Scientist: A single phenylalanine on a strand is the only aromatic residue at this site on the target, a halobacterial output domain-containing protein from Halohasta. The binder is a nanobody, numbered sequentially along its chain.

The target sequence is: MSSEPPLSVRLPQQIADKQGVDPTELSPPVGDVIDIEALERTLSTAAASQQTTPTVTFGYDGLTVTVEGTDDIEVRIESAASCQVRPPTPGAAD

The starting nanobody is: DVQLVESGGGLVQPGGSLRLSCAASESLTNSDVLAWYRQGPGEQRELVAVILGINATYYADSVKGRFTISRDNAKNMVYLLMSNLRPEDTAVYYCNRLGAEPWGQGTQVTVSS

Modelled complex:
């Protein structure tokens, strides 16, 4: 019995939460952007190859998604706002 | 099985750049997980970079910020753009699907004055 959902469930849920939508409303589907099983294989292979915690990074609809670890996989989702030339978000401040 | 043939190696000065190429014998898709490995003198082969899906990448810590993996599925090619090369990057570089055998002959990269 799993105490936490698999990455194939968690990753779409976390992206959808960031976007403010239900996972079924994501466009494009996460599986069109990345094969989650291949992602897990990549992390496992990289961990066997080096001592440091491996990370895989990909872009999804203006988000930067970072998946880190092997046994305790952590998912971080950040907006790619650091590349903005104009200040549309919080544009009044800058 | 898809065969992958490496090319583009050579002698380059420290700080220089080099682009390695890997030609696949059959069509590549975004479902293929493709990797560059390298093996230096007296060392074990190590994973350098992986590309999977549309734009997902992994890089070994030793090459982050200096190397870029990419692919062109229309041309059945995988590339490794190496920048700011160091003598420690001297190795035979191999391209393969992640975890696959057999290995090709590789392409020698030598970074030396």

How do they meet?

Colleague: All the structures and binding effects here are computed predictions, not laboratory measurements. The binder's CDR2 loop lies along the target strand carrying that phenylalanine, F58, and reaches the target's V33 and I34. Binder L47 in the framework and L98 in CDR3 rest against a target helix around T42, T45 and A46.

Scientist: What happens with V50→I/N55→Y in the binder's CDR2?

Colleague: That design scores far below the start, which remains the running best. Binder V50 rests against target T42, and binder N55 hydrogen-bonds to the backbone of target G59. With both enlarged, no reliable complex is predicted, so crowding is only a guess.

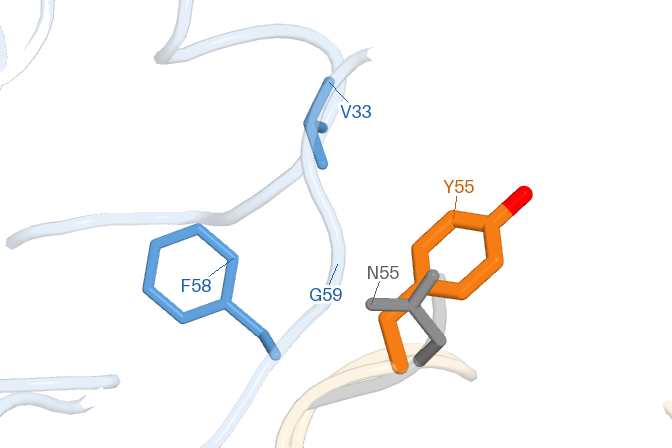
N55→Y near target V33, F58 and G59, with the old side chain gray, the new one orange and target residues blue. Throughout, dashed lines are the polar contacts of just the one model drawn; some don't hold up in repeat predictions, and the text doesn't count them.

Scientist: And Y58→F/G99→D, in CDR2 and CDR3?

Colleague: Predicted affinity is higher, and this becomes the running best. Binder F58 gives up the tyrosine's hydrogen bond to target Q50, but its ring lies against target A46, Q50 and P54. Binder D99 hydrogen-bonds to target T45, where glycine made no lasting contact. That new bond is a plausible benefit, though the two contributions can't be separated.

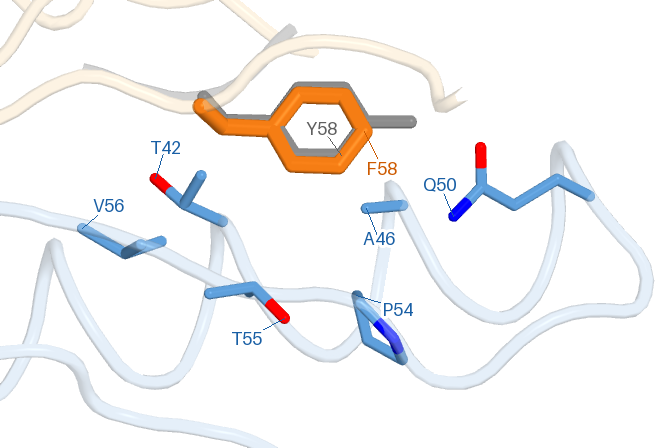
Y58→F among target A46, Q50 and P54.

Scientist: With those carried forward, what about F58→L/L98→Y?

Colleague: It is predicted to impair binding severely. Binder L58 reaches target V56 but leaves Q50, and binder Y98 keeps target T42 and T45 but misses R41. The bond from binder D99 to target T45 also goes. Trading a ring for leucine and a leucine for a ring may spoil the fit along the helix.

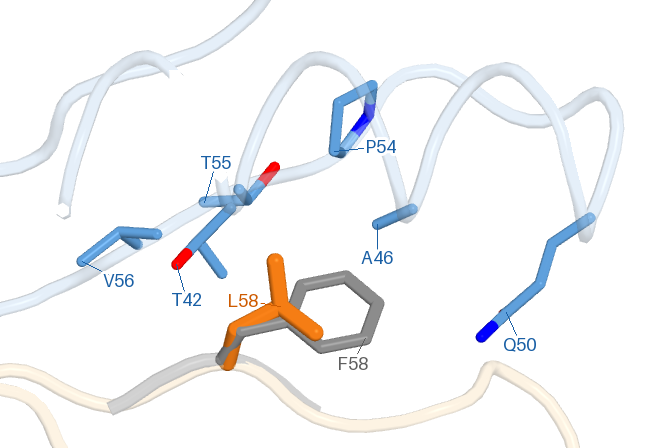
F58→L among target A46, Q50, P54 and V56.

Scientist: How does G53→P/I54→V in CDR2 fare?

Colleague: It scores below the running best. Binder P53 meets target D35, while binder V54 still touches target V33 but lacks the backbone hydrogen bond that isoleucine made there. Proline restricts backbone shape and could be bending the loop, although this pair alone can't establish that.

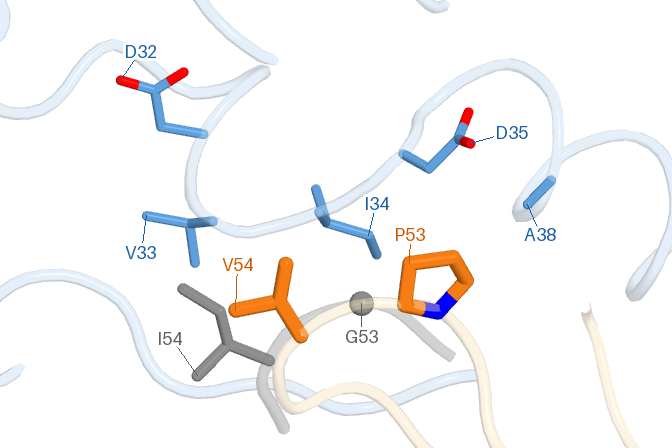
G53→P/I54→V beside target V33, I34 and D35.

Scientist: What about L52→K/G53→N in the same loop?

Colleague: Those substitutions are expected to hurt badly. Binder L52 normally nestles among target I34, A38 and L39, with binder G53 just grazing target V33. The new design has no trustworthy modelled arrangement. A charge on that hydrophobic patch would be costly, but losing glycine's flexibility could matter too.

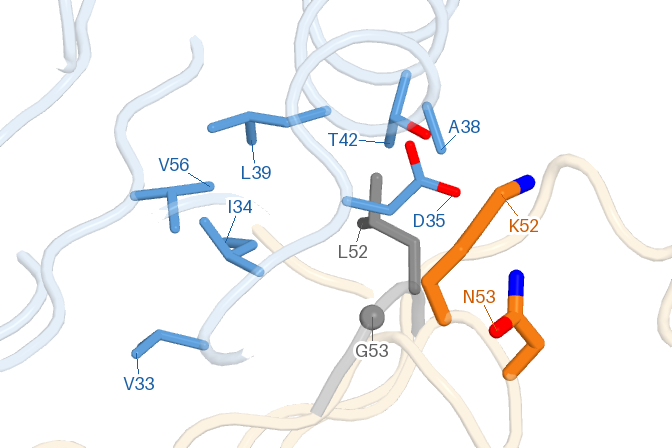
L52→K/G53→N near target V33, I34, A38 and L39.

Scientist: Suppose CDR3 takes L98→G alone.

Colleague: Predicted affinity is far lower. Binder L98 spans target R41, T42 and T45, whereas glycine makes only a backbone hydrogen bond to R41. The binder shifts, its CDR1 finding target I34, D35 and L39 while its V50 leaves target T42. The leucine appears to hold the nanobody in position on the helix.

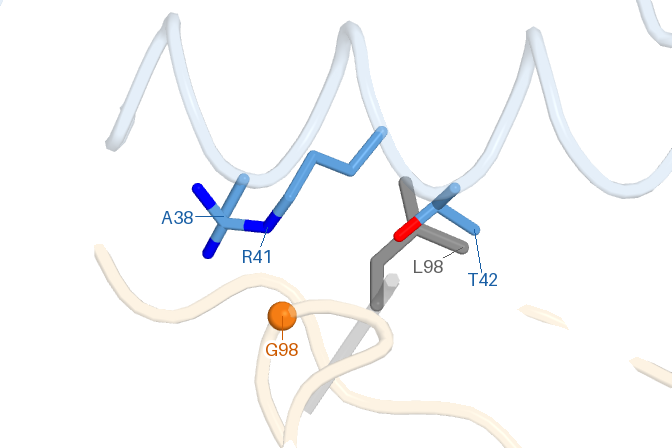
L98→G near target A38, R41 and T42, with the old binder laid onto the new pose.

Scientist: What does L52→M/N55→H do in CDR2?

Colleague: It is inferior by the score. Binder M52 stays hydrophobic and reaches target T42 and V56, but lets go of I34. Binder H55 leans on target G59 without asparagine's hydrogen bond. Either loss could outweigh the added contacts.

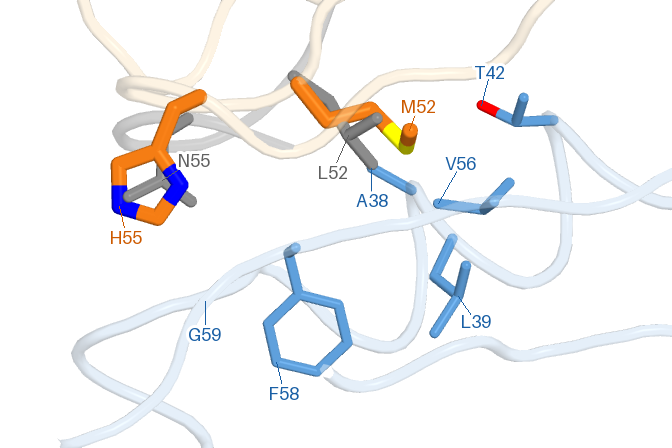
L52→M/N55→H near target A38, L39, T42, V56 and G59, with the old binder laid onto the new pose.

Scientist: And V33→L/N55→S, in the binder's CDR1 and CDR2?

Colleague: The pair is expected to hurt. Binder L33 makes fuller contact with target A38 and R41 than valine does. However, binder S55 only skims the target strand, and binder L52 slips off target I34. Serine may be too short to bond with the backbone of target G59.

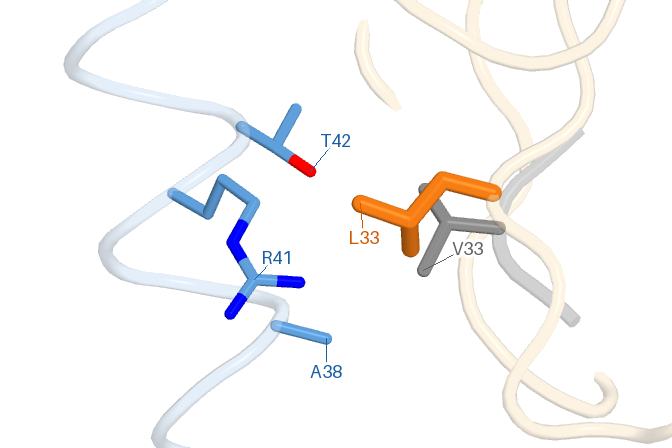
V33→L in the binder, beside target A38, R41 and T42.

Scientist: How about A56→L in CDR2?

Colleague: It scores well below the running best, a large drop. Binder A56 sits against target I34 and F58. Leucine keeps both and adds target V56, but the backbone hydrogen bond between binder T57 and target T57 disappears, as does binder L52's contact with target I34. The extra bulk probably pries the strands apart.

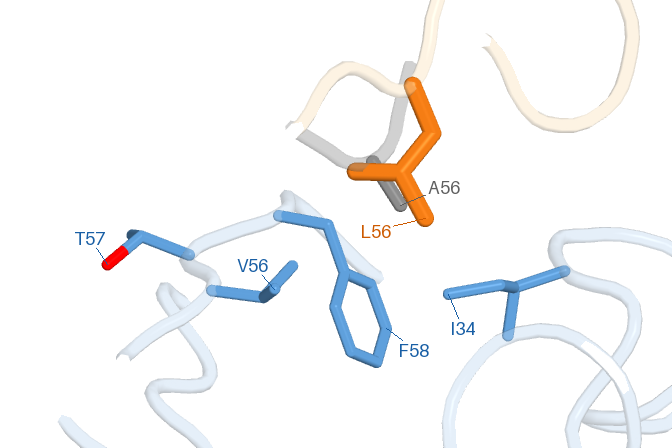
A56→L against target I34, V56, T57 and F58.

Scientist: What comes of D99→F in CDR3?

Colleague: Predicted affinity is lower. The ring lies against target R41 and T45 but cannot replace aspartate's hydrogen bond to T45, and binder L98 loses touch with that threonine. A small polar partner seems to suit this spot better than a large hydrophobic one.

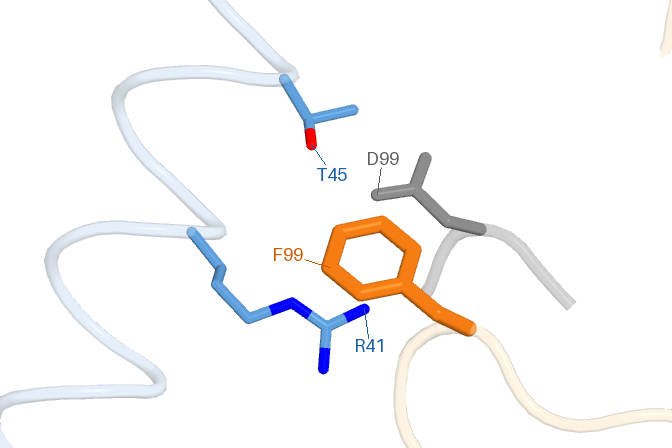
D99→F beside target R41 and T45.

Scientist: And the binder's V33→W/T57→N?

Colleague: It scores about level with the running best, which stays in place. Binder W33 hydrogen-bonds to target D35 and covers A38, and binder L52 gains a backbone bond to target D35. Meanwhile, binder N57 loses the backbone pairing with target T57. The gains and losses may cancel.

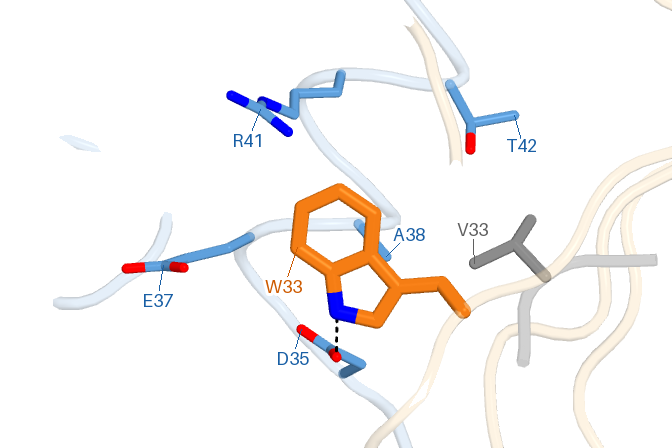
V33→W in the binder, near target D35, A38 and R41.

Scientist: What does N55→V do by itself?

Colleague: It is predicted to impair binding. Valine's side chain cannot hydrogen-bond to target G59 and merely brushes target V33, T57 and F58. Binder L52 also leaves target I34, and binder I54 no longer rests on target V33. Asparagine's amide may therefore steady the whole loop.

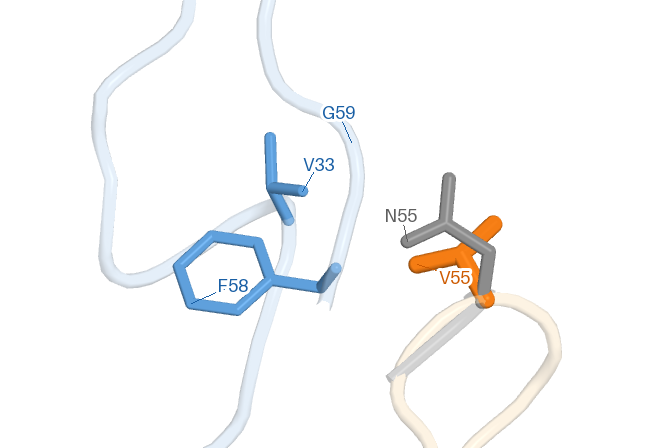
N55→V near target V33, F58 and G59.

Scientist: And I54→V by itself?

Colleague: That is superior by the score and becomes the running best, joining Y58→F/G99→D. Binder V54 keeps both the backbone hydrogen bond and the side-chain contact with target V33, so the contacts don't explain the gain. The result does suggest that proline was the liability in G53→P/I54→V.

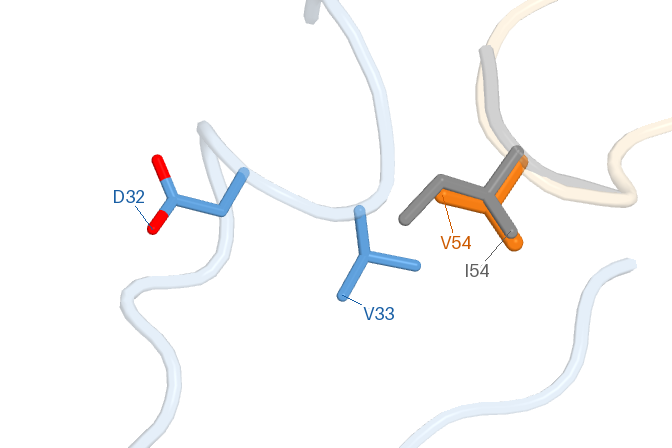
I54→V beside target D32 and V33.

Scientist: From there, how does L52→V/N55→S fare?

Colleague: Predicted affinity is much lower. Binder V52 touches target I34, A38 and T42 but no longer L39, and binder S55 again misses the bond to target G59. Binder V54 also comes away from target V33. Shortening both side chains plausibly leaves the loop poorly supported.

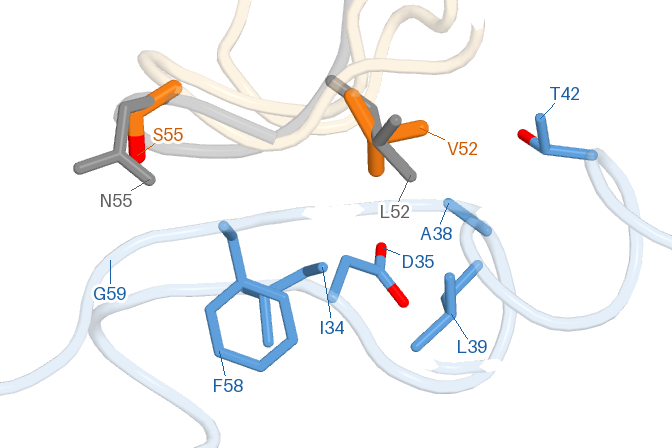
L52→V/N55→S near target I34, A38, L39, T42 and G59.

Scientist: What about the binder's V33→Y/V54→I?

Colleague: It is far inferior by the score. Binder Y33 hydrogen-bonds to target D35 and R41, yet the restored binder I54 has no stable contact with the target. Since isoleucine could reach target V33 in earlier designs, the tyrosine may be displacing CDR2, though it isn't examined alone.

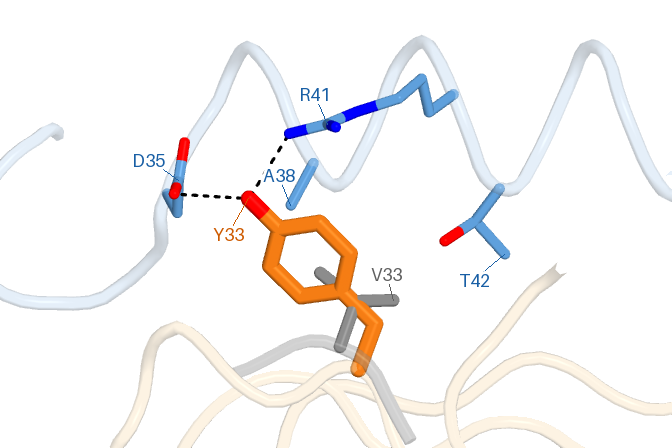
V33→Y in the binder, near target D35, A38 and R41.

Scientist: What happens with L98→V in CDR3?

Colleague: It is expected to hurt a great deal. Binder V98 retains target T45 but loses R41 and T42. Taken with the glycine result, this suggests that the position needs leucine's reach across the helix, and that being hydrophobic is not enough.

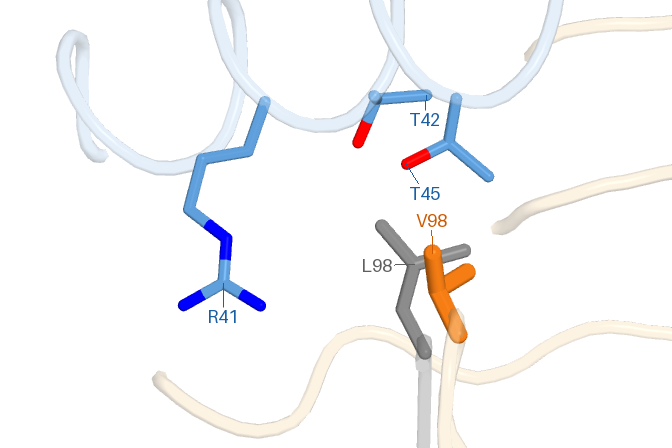
L98→V beside target R41, T42 and T45.

Scientist: And A56→F/F58→I in the binder's CDR2?

Colleague: That design scores far below the running best, and the prediction settles on no dependable complex. It puts a ring where alanine fits against target I34 and F58, and removes the ring lying on target A46, Q50 and P54. Crowding at binder position 56 would fit the A56→L result, but either substitution could be responsible.

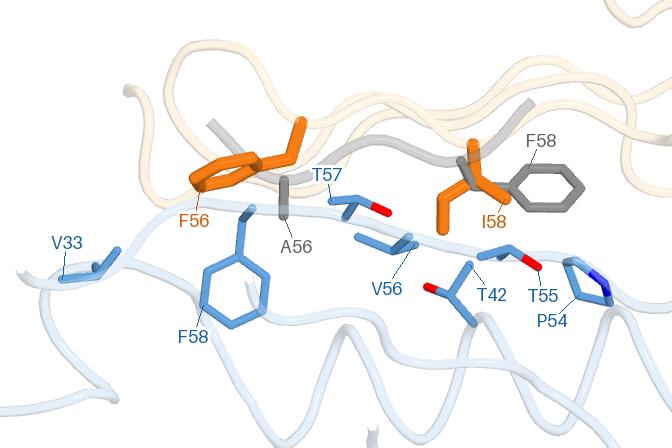
A56→F/F58→I near target P54, V56, T57 and F58.

Scientist: How about N55→I/F58→S in that loop?

Colleague: The pair is predicted to impair binding heavily. Binder I55 cannot make the bond to target G59. Binder S58 hydrogen-bonds to the backbone of target T55 and touches V56, but abandons A46, Q50 and P54. Binder V54 loses target V33 as well, so one new bond seems poor compensation.

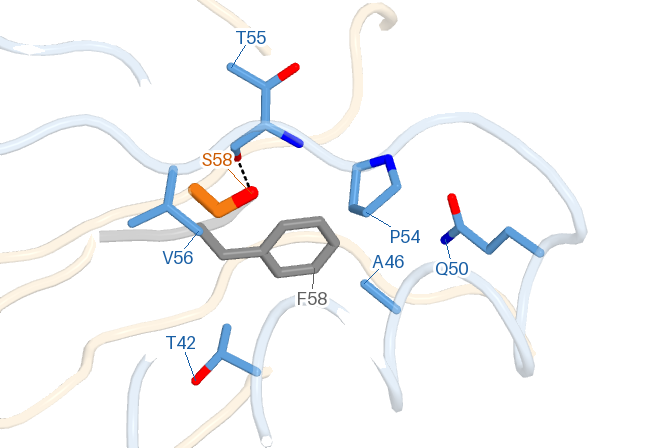
F58→S among target A46, Q50, P54, T55 and V56.

Scientist: And the binder's T57→Q?

Colleague: Predicted affinity is lower. The backbone bond to target T57 survives, and the only contact lost is binder V54's side chain against target V33. That offers little explanation, though threonine's general preference for strands might contribute.

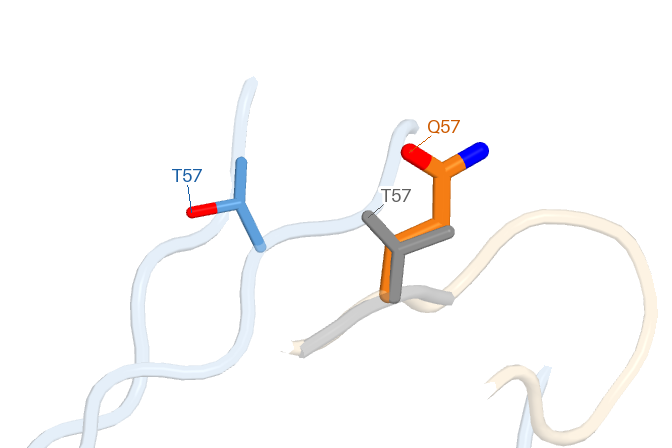
T57→Q in the binder, opposite target T57.

Scientist: Which design is best overall?

Colleague: The one carrying I54→V/Y58→F/G99→D. It scores above the start, and its modelled interface, which also includes a hydrogen bond from binder D61 to target T52, is of moderate confidence.

Its sequence is: DVQLVESGGGLVQPGGSLRLSCAASESLTNSDVLAWYRQGPGEQRELVAVILGVNATFYADSVKGRFTISRDNAKNMVYLLMSNLRPEDTAVYYCNRLDAEPWGQGTQVTVSS

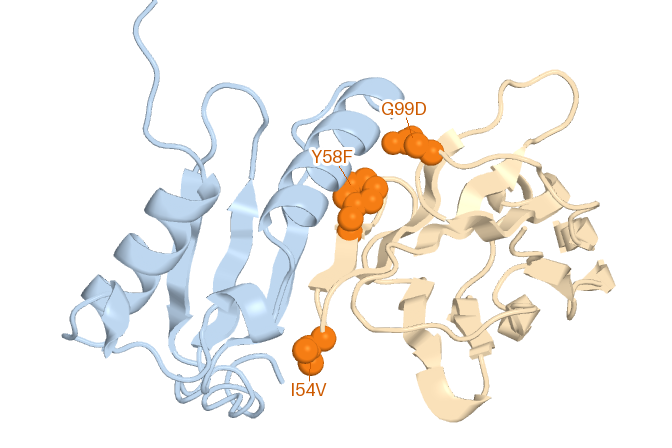
The final complex, with the target pale blue, the binder pale orange and the side chains that differ from the start as orange spheres.

Scientist: So what does this target want from a binder?

Colleague: The predictions favor a closely fitted CDR2. On the binder, that means leucine at 52 for the target's I34, A38 and L39, valine at 54 beside target V33, and asparagine at 55 to bond with target G59. A small alanine at 56 leaves room for threonine at 57 to pair with the target strand, and phenylalanine at 58 covers target A46, Q50 and P54, though its substitutions always come with another change. Along the target helix, they favor binder L47 and V50 as supports, a full-length leucine at 98, and aspartate at 99 to bond with target T45.

They argue against bulk at binder position 56, shortening 98 and removing the hydrogen-bonding groups at 55 or 99. Less certainly, they disfavor charge at 52 and proline at 53. New contacts, including those from larger residues at binder position 33, bring no predicted gain in designs that disturb CDR2's existing hold on the target.